# Shaping a minibinder against a Roseateles PIN domain nuclease

The target is a PIN domain nuclease from Roseateles, and the sequence used here may be one domain of a larger protein.

Target sequence: MKAVQARRVVLDLPLLLQALLCSDDAAQALRQAWQSGACVPLVNAEMAQALITALRFPRLALSEVQQQELLADFLPYAEVVGPPAQADRRRSREASHALELALSQHAKAELWLCSDPALRLRGQRLISRRQLPGLKGVSGEEFLAGLSSAGHDVTG

The site combines the target's helical residues Leu13, Pro14, Leu17, Gln18, Leu21, Ala54, Arg59 and Leu60 with its loop residues Cys22, Ser23, Asp24 and Phe57. Facing it is a 64-residue minibinder.

Starting binder sequence: SEEEREKQEKIEKIFDDLFSLRNEAKESGDKKRADEVMAQIVDLMVDPDVTQEELDEYVEFINQ

Predicted starting complex, target first:
């Protein structure tokens, strides 16, 4: 009985926000995947700050308690990736914070989850140029379909 | 510049309209619609370099 090793994933910020703020089946399945250990979400300081800032957006009208509850739905399950031991000289100014984390060798990311097909194509080109064959850009739907094929049933 | 000011004003109006649509959907119990609108909101929230074509797409979504 060999456990499938959980993939190390970086969620693009819009997808992470949708997973936390929405109630549809895809959002639930993403939350269940990281909360059950079917994947290991990765985060760094820039992404955590961006998430905190986004949840404080005044028009969302979230109380401080609601903000903390949403953060608790994600951050305790995420692996925090620190800055590289050496300054990374291959940073791309055109990449999102999430893609830059995924492109960092010390993160050892396996999947970058991005829903926008155009951004995913550009990101995959960067991944190929950086010669990172262990990293692949996928949509949230592709990720969830992959879990079902591997015998993970996050919806029950 | 005047172009930047006009773009920022359009972005603010789009947020106002999107949040109004979300509030209407929540009040009517239409969770599917509220989630569809929230997806538009979070995309705009995290894109500091939104193009004019993208802003026009948000306006079209609002006016459906």
């Amino acid at each position: 009985m060999k456990a499938v090793q959980a993939r190390r994933v970086v969620l693009d910020l819009p997808l992470l926000l949708q997973a936390l703020l929405c109630s549809d089946d895809a959002a639930q399945a993403l939350r269940q995947a990281w909360q059950s250990g079917a994947c290991v979400p990765l985060v760094n300081a820039e992404m955590a700050q961006a998430l905190i800032t986004a949840l404080r957006f005044p028009r969302l009208a979230l109380s401080e308690v609601q903000q903390q509850e949403l953060l608790a739905d994600f951050l305790p399950y995420a692996e925090v990736v620190g800055p590289p031991a050496q300054a990374d000289r291959r940073r791309s100014r055109e990449a999102s914070h999430a893609l830059e984390l995924a492109l960092s060798q010390h993160a050892k990311a396996e999947l970058w989850l991005c829903s926008d097909p155009a951004l995913r194509l550009r990101g995959q080109r960067l991944i190929s140029r950086r010669q990172l064959p262990g990293l692949k850009g996928v949509s949230g739907e592709e990720f969830l379909a992959g879990l079902s094929s591997a015998g993970h049933d996050v919806t029950g | 510049s005047e172009e930047e000011r006009e773009k920022q004003e359009k972005i603010e109006k789009i947020f106002d309209d999107l949040f109004s649509l979300r509030n209407e959907a929540k009040e009517s119990g239409d969770k599917k619609r509220a989630d569809e609108v929230m997806a538009q909101i979070v995309d705009l929230m995290v894109d500091p370099d939104v193009t004019q074509e993208e802003l026009d797409e948000y306006v079209e979504f609002i006016n459906q």

The binder's first helix presents Glu12, Phe15, Asp16 and Phe19 to the region around the target's Arg59. Its second helix lays Asp35, Met38, Ala39, Val42, Met45 and Val46 across the wider site.

However plausible they seem, all structures and binding effects here are computed, not measured. Each design adds mutations to the baseline, the best binder so far, and is compared with it. Mutations always refer to the binder.

## Design 1: p.Asp16Glu and p.Phe19Met

With p.Asp16Glu and p.Phe19Met, the binder is predicted to bind worse. In the baseline, Asp16 forms a salt bridge with the target's Arg59, while Phe19 rests against Phe57, Arg59 and Leu60. The variant cannot be placed reliably, so its contacts are unknown. Lengthening the acid or exchanging a rigid ring for a flexible chain could each disturb this patch. The starting binder remains the baseline.

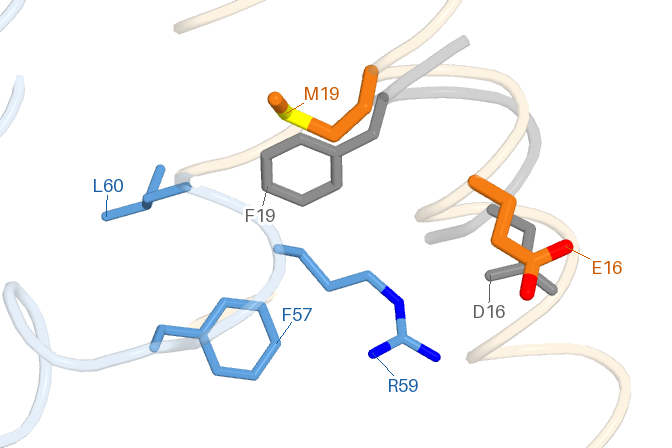
Mutations p.Asp16Glu and p.Phe19Met near the target's Phe57, Arg59 and Leu60, with old side chains gray, new ones orange and target residues blue. These views use one predicted model apiece and draw its polar contacts as dashes; the text follows the consensus of the predictions, so the two can differ.

## Design 2: p.Ile11Val and p.Val42Ile

The pair p.Ile11Val and p.Val42Ile outperforms the baseline in silico. Position 11, in the first helix, has no lasting contact with the target in either form. In the second helix, Val42 meets the target's Leu17 and Gln18, whereas Ile42 also reaches Pro14 and Leu21. The binder's Met45 gains contact with the target's Leu60 as well.

Isoleucine's extra carbon plausibly fills spare room on this hydrophobic surface, although this design does not separate the mutations. Both are carried forward.

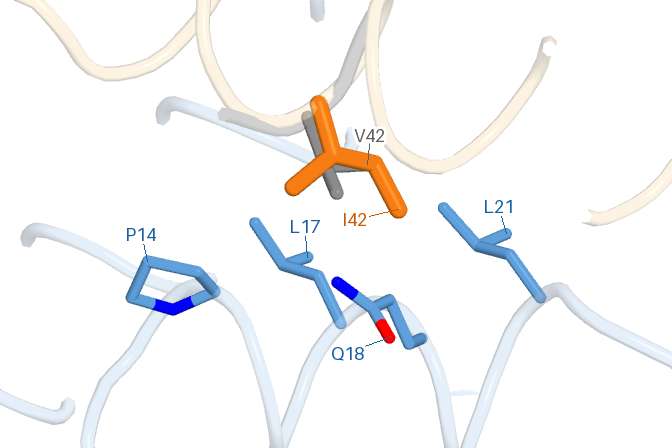
Mutation p.Val42Ile with the target's Pro14, Leu17, Gln18 and Leu21.

## Design 3: p.Asp35Leu and p.Met45Ala

Combining p.Asp35Leu with p.Met45Ala ranks far lower. The baseline's Asp35 sits against the target's Cys22 and hydrogen-bonds to the backbone of Ser23 and Asp24. Further along the second helix, Met45 covers the target's Ala54, Phe57 and Leu60.

No dependable arrangement emerges for the variant. Leucine's side chain cannot make those hydrogen bonds, and alanine has little of methionine's reach, so either loss could be responsible. Neither mutation is kept.

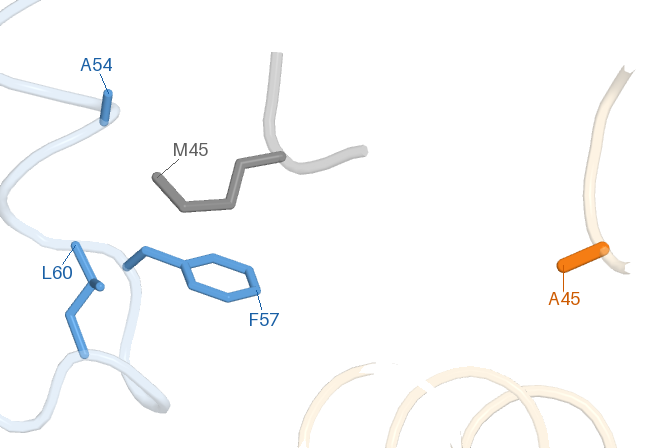
Mutation p.Met45Ala with the target's Ala54, Phe57 and Leu60, the variant laid onto the baseline's pose.

## Design 4: p.Ala39Val

On its own, p.Ala39Val is computed to be favorable. This second-helix position touches the target's Gln18 both before and after. Glutamine has a polar tip but a nonpolar stem, and the larger valine may fit that stem more snugly. Valine gains no new partner, so this explanation is tentative. Val39 joins the baseline.

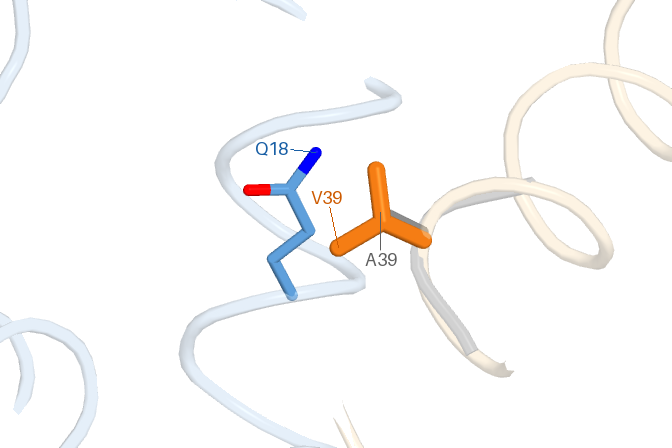
Mutation p.Ala39Val beside the target's Gln18.

## Design 5: p.Glu12Gly and p.Val46Leu

Together, p.Glu12Gly and p.Val46Leu underperform by a wide margin in silico. The binder's Glu12 forms a salt bridge with the target's Arg59, which Gly12 only grazes. Glycine also tends to destabilize helices.

At position 46, leucine keeps valine's contacts with the target's Leu13 and Pro14 and adds Leu17. The added contact might be useful but outweighed by the lost charge pair, or it might reflect crowding. The baseline is unchanged.

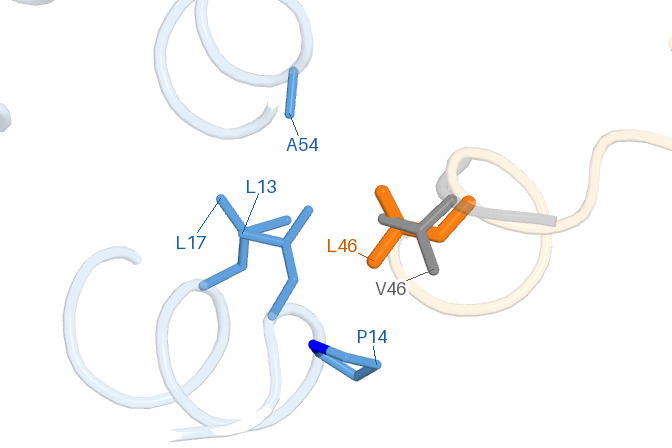
Mutation p.Val46Leu with the target's Leu13, Pro14, Leu17 and Ala54.

## Design 6: p.Phe19Tyr and p.Ile42Val

The design carrying p.Phe19Tyr and p.Ile42Val is predicted to bind much worse, and its position on the target is uncertain. Tyrosine adds a hydroxyl to the ring that lay against the target's Phe57, Arg59 and Leu60. Valine shortens the side chain that spanned Pro14, Leu17, Gln18 and Leu21. Weakening both helices' hydrophobic contacts at once could explain the drop, and both mutations are discarded.

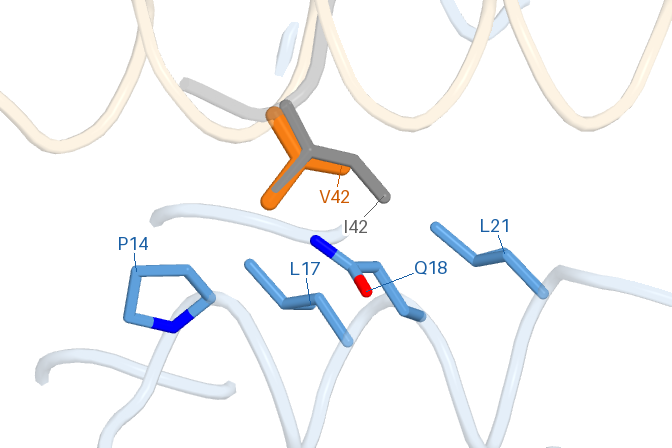
Mutation p.Ile42Val with the target's Pro14, Leu17, Gln18 and Leu21.

## Design 7: p.Phe15Tyr

With p.Phe15Tyr alone, the binder ranks about level with the baseline. Either ring lies against the target's Phe57 and Arg59. Aromatic faces suit both another ring and arginine's flat, charged end, and the added hydroxyl appears to be tolerated without helping. The baseline keeps Phe15.

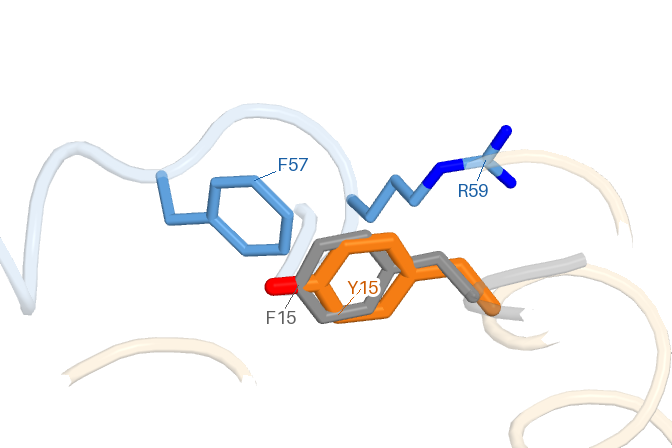
Mutation p.Phe15Tyr beside the target's Phe57 and Arg59.

## Design 8: p.Glu12Leu

The single mutation p.Glu12Leu is computed to be strongly unfavorable. The salt bridge to the target's Arg59 disappears, and leucine finds no stable partner. The binder's Phe15 also loses its contact with Arg59.

Leucine suits helices, so the likelier problem is the missing negative charge, which glycine also lacked. Glutamate may additionally hold the arginine where the nearby ring can meet it. Glu12 stays.

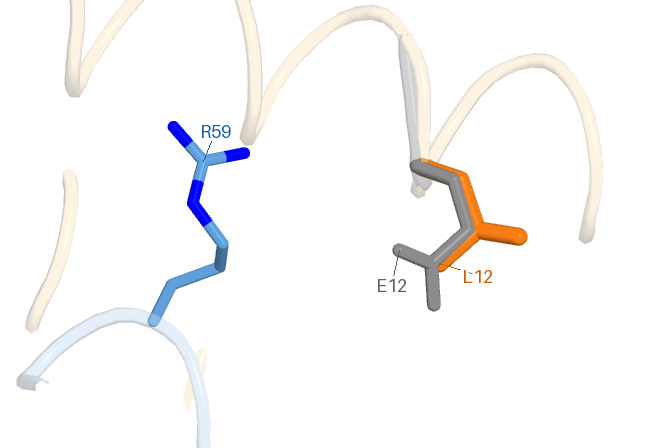
Mutation p.Glu12Leu near the target's Arg59.

## Design 9: p.Met38Arg and p.Ile42Val

Introducing p.Met38Arg with p.Ile42Val ranks far lower and leaves no trustworthy model of the complex. The baseline's Met38 nestles among the target's Leu21, Cys22 and Leu60, one helical turn from Ile42. Arginine would bring a charge into this largely nonpolar patch just as valine trims the neighboring contact. That is a plausible cause, though their shares are unknown. Neither is retained.

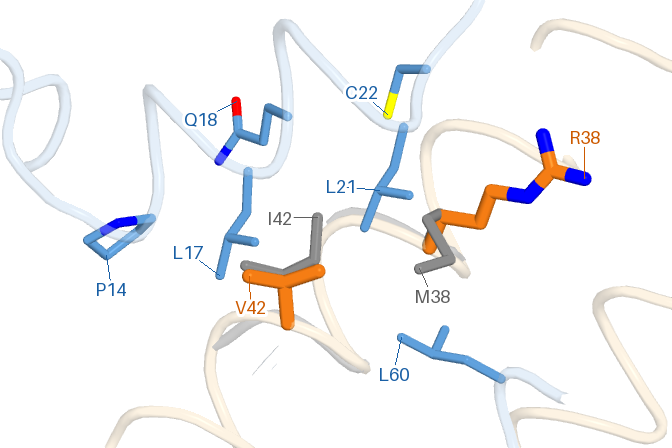
Mutations p.Met38Arg and p.Ile42Val with the target's Pro14, Leu17, Gln18, Leu21, Cys22 and Leu60, the variant laid onto the baseline's pose.

## Design 10: p.Asp16Glu

By itself, p.Asp16Glu is predicted to bind about as well as the baseline. Aspartate's salt bridge with the target's Arg59 gives way to a glancing contact, and the binder's Phe15 also slips off Arg59. These losses do not explain the even result.

This bridge appears more dispensable than Glu12's, at least while the charge remains. The result also points toward p.Phe19Met as the problem in design 1, although that baseline differed. Asp16 remains.

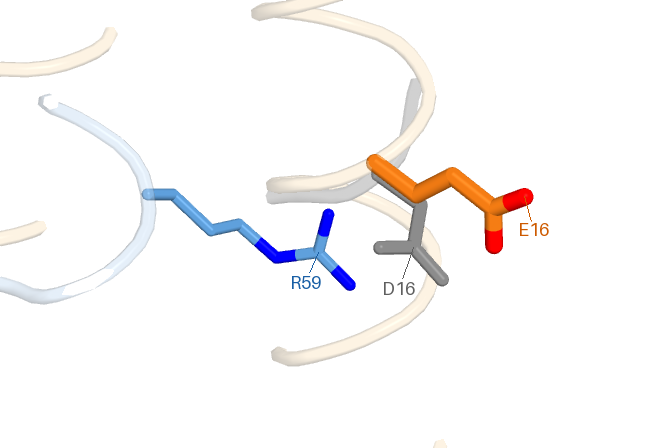
Mutation p.Asp16Glu near the target's Arg59.

## Design 11: p.Phe15Tyr and p.Val46Thr

Pairing p.Phe15Tyr with p.Val46Thr outperforms the baseline in silico. Tyr15 keeps the contacts with the target's Phe57 and Arg59, and Thr46 keeps those with Leu13 and Pro14, so the contacts do not account for the gain.

Because p.Phe15Tyr alone was neutral on this same baseline, the benefit probably comes from threonine or from the combination. Threonine retains valine's branched shape but replaces a methyl with a hydroxyl, which might suit a partly exposed position. Both mutations enter the baseline.

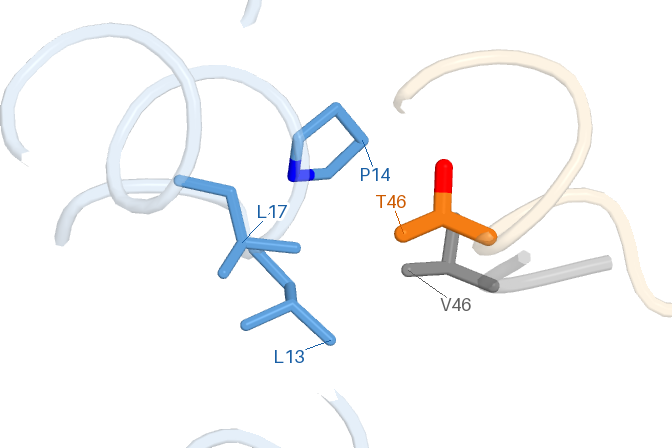
Mutation p.Val46Thr with the target's Leu13, Pro14 and Leu17.

## Design 12: p.Ile42Val

Made alone, p.Ile42Val ranks lower. Valine still meets the target's Pro14 and Leu17 but loses Gln18 and Leu21. This isolates a preference for isoleucine, probably through fuller coverage of the target's helix, and supports its role in design 2. The steeper drops in designs 6 and 9 suggest that the accompanying mutations there added costs of their own. Ile42 is retained.

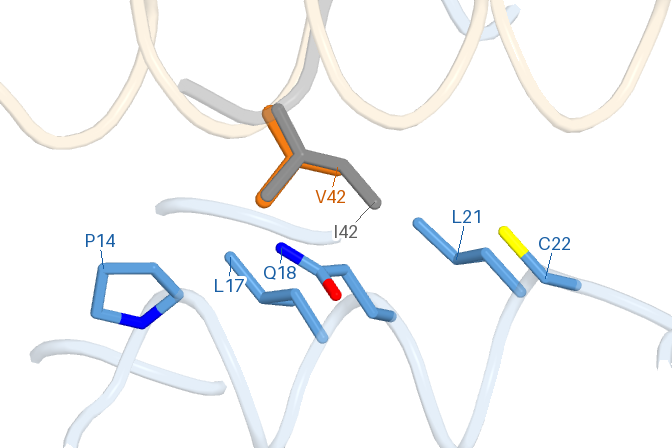
Mutation p.Ile42Val with the target's Pro14, Leu17, Gln18, Leu21 and Cys22.

## Design 13: p.Tyr15Met and p.Thr46Met

The combination of p.Tyr15Met and p.Thr46Met is predicted to bind far worse. Met15 loses the target's Phe57 and only brushes Arg59. Met46 reaches Leu17 in addition to Leu13 and Pro14, as leucine did. Elsewhere, the binder's Glu12 loses its salt bridge, and Met45 parts from the target's Ala54 and Leu60.

Such widespread changes suggest that the binder has shifted, whether from the missing ring, the longer residue at 46, or both. The baseline stands.

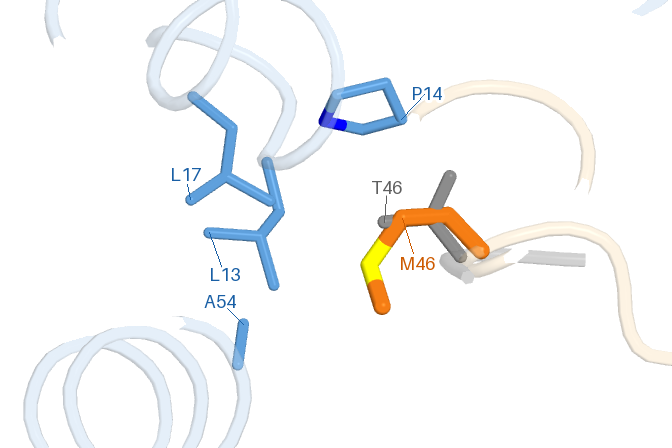
Mutation p.Thr46Met with the target's Leu13, Pro14, Leu17 and Ala54.

## Design 14: p.Phe19Tyr and p.Val39Ala

Applying p.Phe19Tyr and p.Val39Ala is computed to be highly unfavorable. Tyr19 gives up the target's Phe57 and Leu60, making only faint contact with Arg59 and Ala61. Ala39 scarcely reaches Gln18.

Returning to alanine reverses an earlier gain, so tyrosine cannot take all the blame. Still, both designs containing Tyr19 fare badly, suggesting that a hydroxyl fits less easily here than at 15. Neither mutation is adopted.

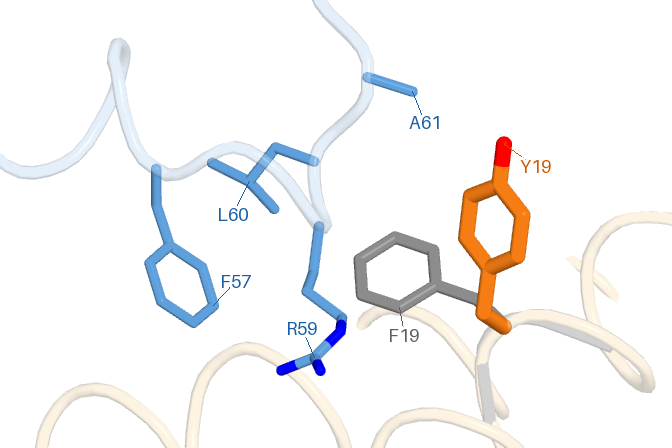
Mutation p.Phe19Tyr with the target's Phe57, Arg59, Leu60 and Ala61.

## Design 15: p.Phe19Leu

The p.Phe19Leu variant underperforms in silico. Leucine loses the target's Phe57 and Leu60 and just skims Arg59. Hydrophobicity alone therefore seems insufficient. Taken with the methionine and tyrosine variants, this suggests a preference for phenylalanine's flat, unsubstituted ring. Phe19 stays in place.

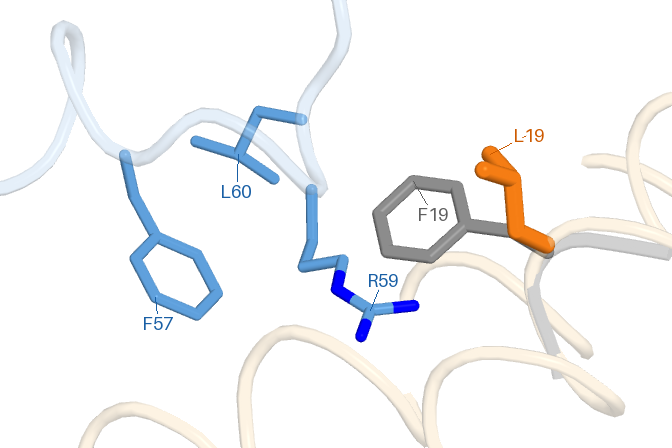
Mutation p.Phe19Leu with the target's Phe57, Arg59 and Leu60.

## Design 16: p.Ile42Asp

With p.Ile42Asp, the binder ranks far lower, and no convincing bound arrangement is found. Aspartate would put a short, charged side chain where isoleucine covers the target's Pro14, Leu17, Gln18 and Leu21. It probably sacrifices hydrophobic contact while stripping water from a charge that has no partner. The mutation is dropped.

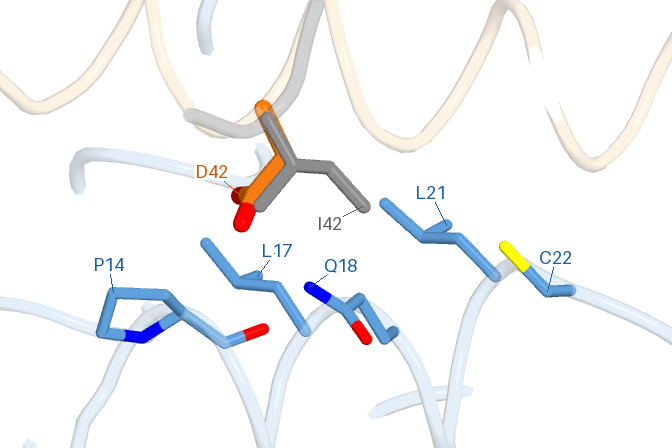
Mutation p.Ile42Asp with the target's Pro14, Leu17, Gln18, Leu21 and Cys22, the variant laid onto the baseline's pose.

## The final binder

The best binder is design 11, carrying p.Ile11Val, p.Phe15Tyr, p.Ala39Val, p.Val42Ile and p.Val46Thr. It ranks far higher than the starting binder, and its interface is predicted with confidence.

Final binder sequence: SEEEREKQEKVEKIYDDLFSLRNEAKESGDKKRADEVMVQIIDLMTDPDVTQEELDEYVEFINQ

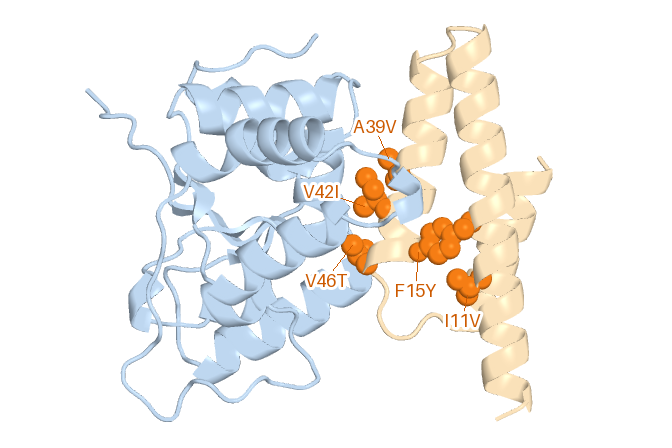
The whole final complex, with the target pale blue, the binder pale orange and side chains that differ from the start as orange spheres.

## What this target wants from a binder

On the first helix, the predictions favor surrounding the target's Arg59 with acids and aromatic rings. Glu12 supplies the salt bridge that appears to matter most, while position 16 accepts aspartate or glutamate. Position 15 takes phenylalanine or tyrosine against the target's Phe57, and position 19 favors phenylalanine, which also reaches Leu60.

On the second helix, they favor Ile42 across the target's Pro14, Leu17, Gln18 and Leu21, with Val39 against Gln18. Compact Thr46 suits Leu13 and Pro14, at least alongside Tyr15. Met38 and Met45 provide further hydrophobic cover, and Asp35 hydrogen-bonds to the target's Ser23–Asp24 loop, although these residues were only changed in paired mutations.

The predictions argue against removing the charge at 12, replacing Phe19, or shortening or charging the side chain at 42. With less certainty, they also discourage losing the ring at 15, placing a charge at 38, or lengthening the side chain at 46.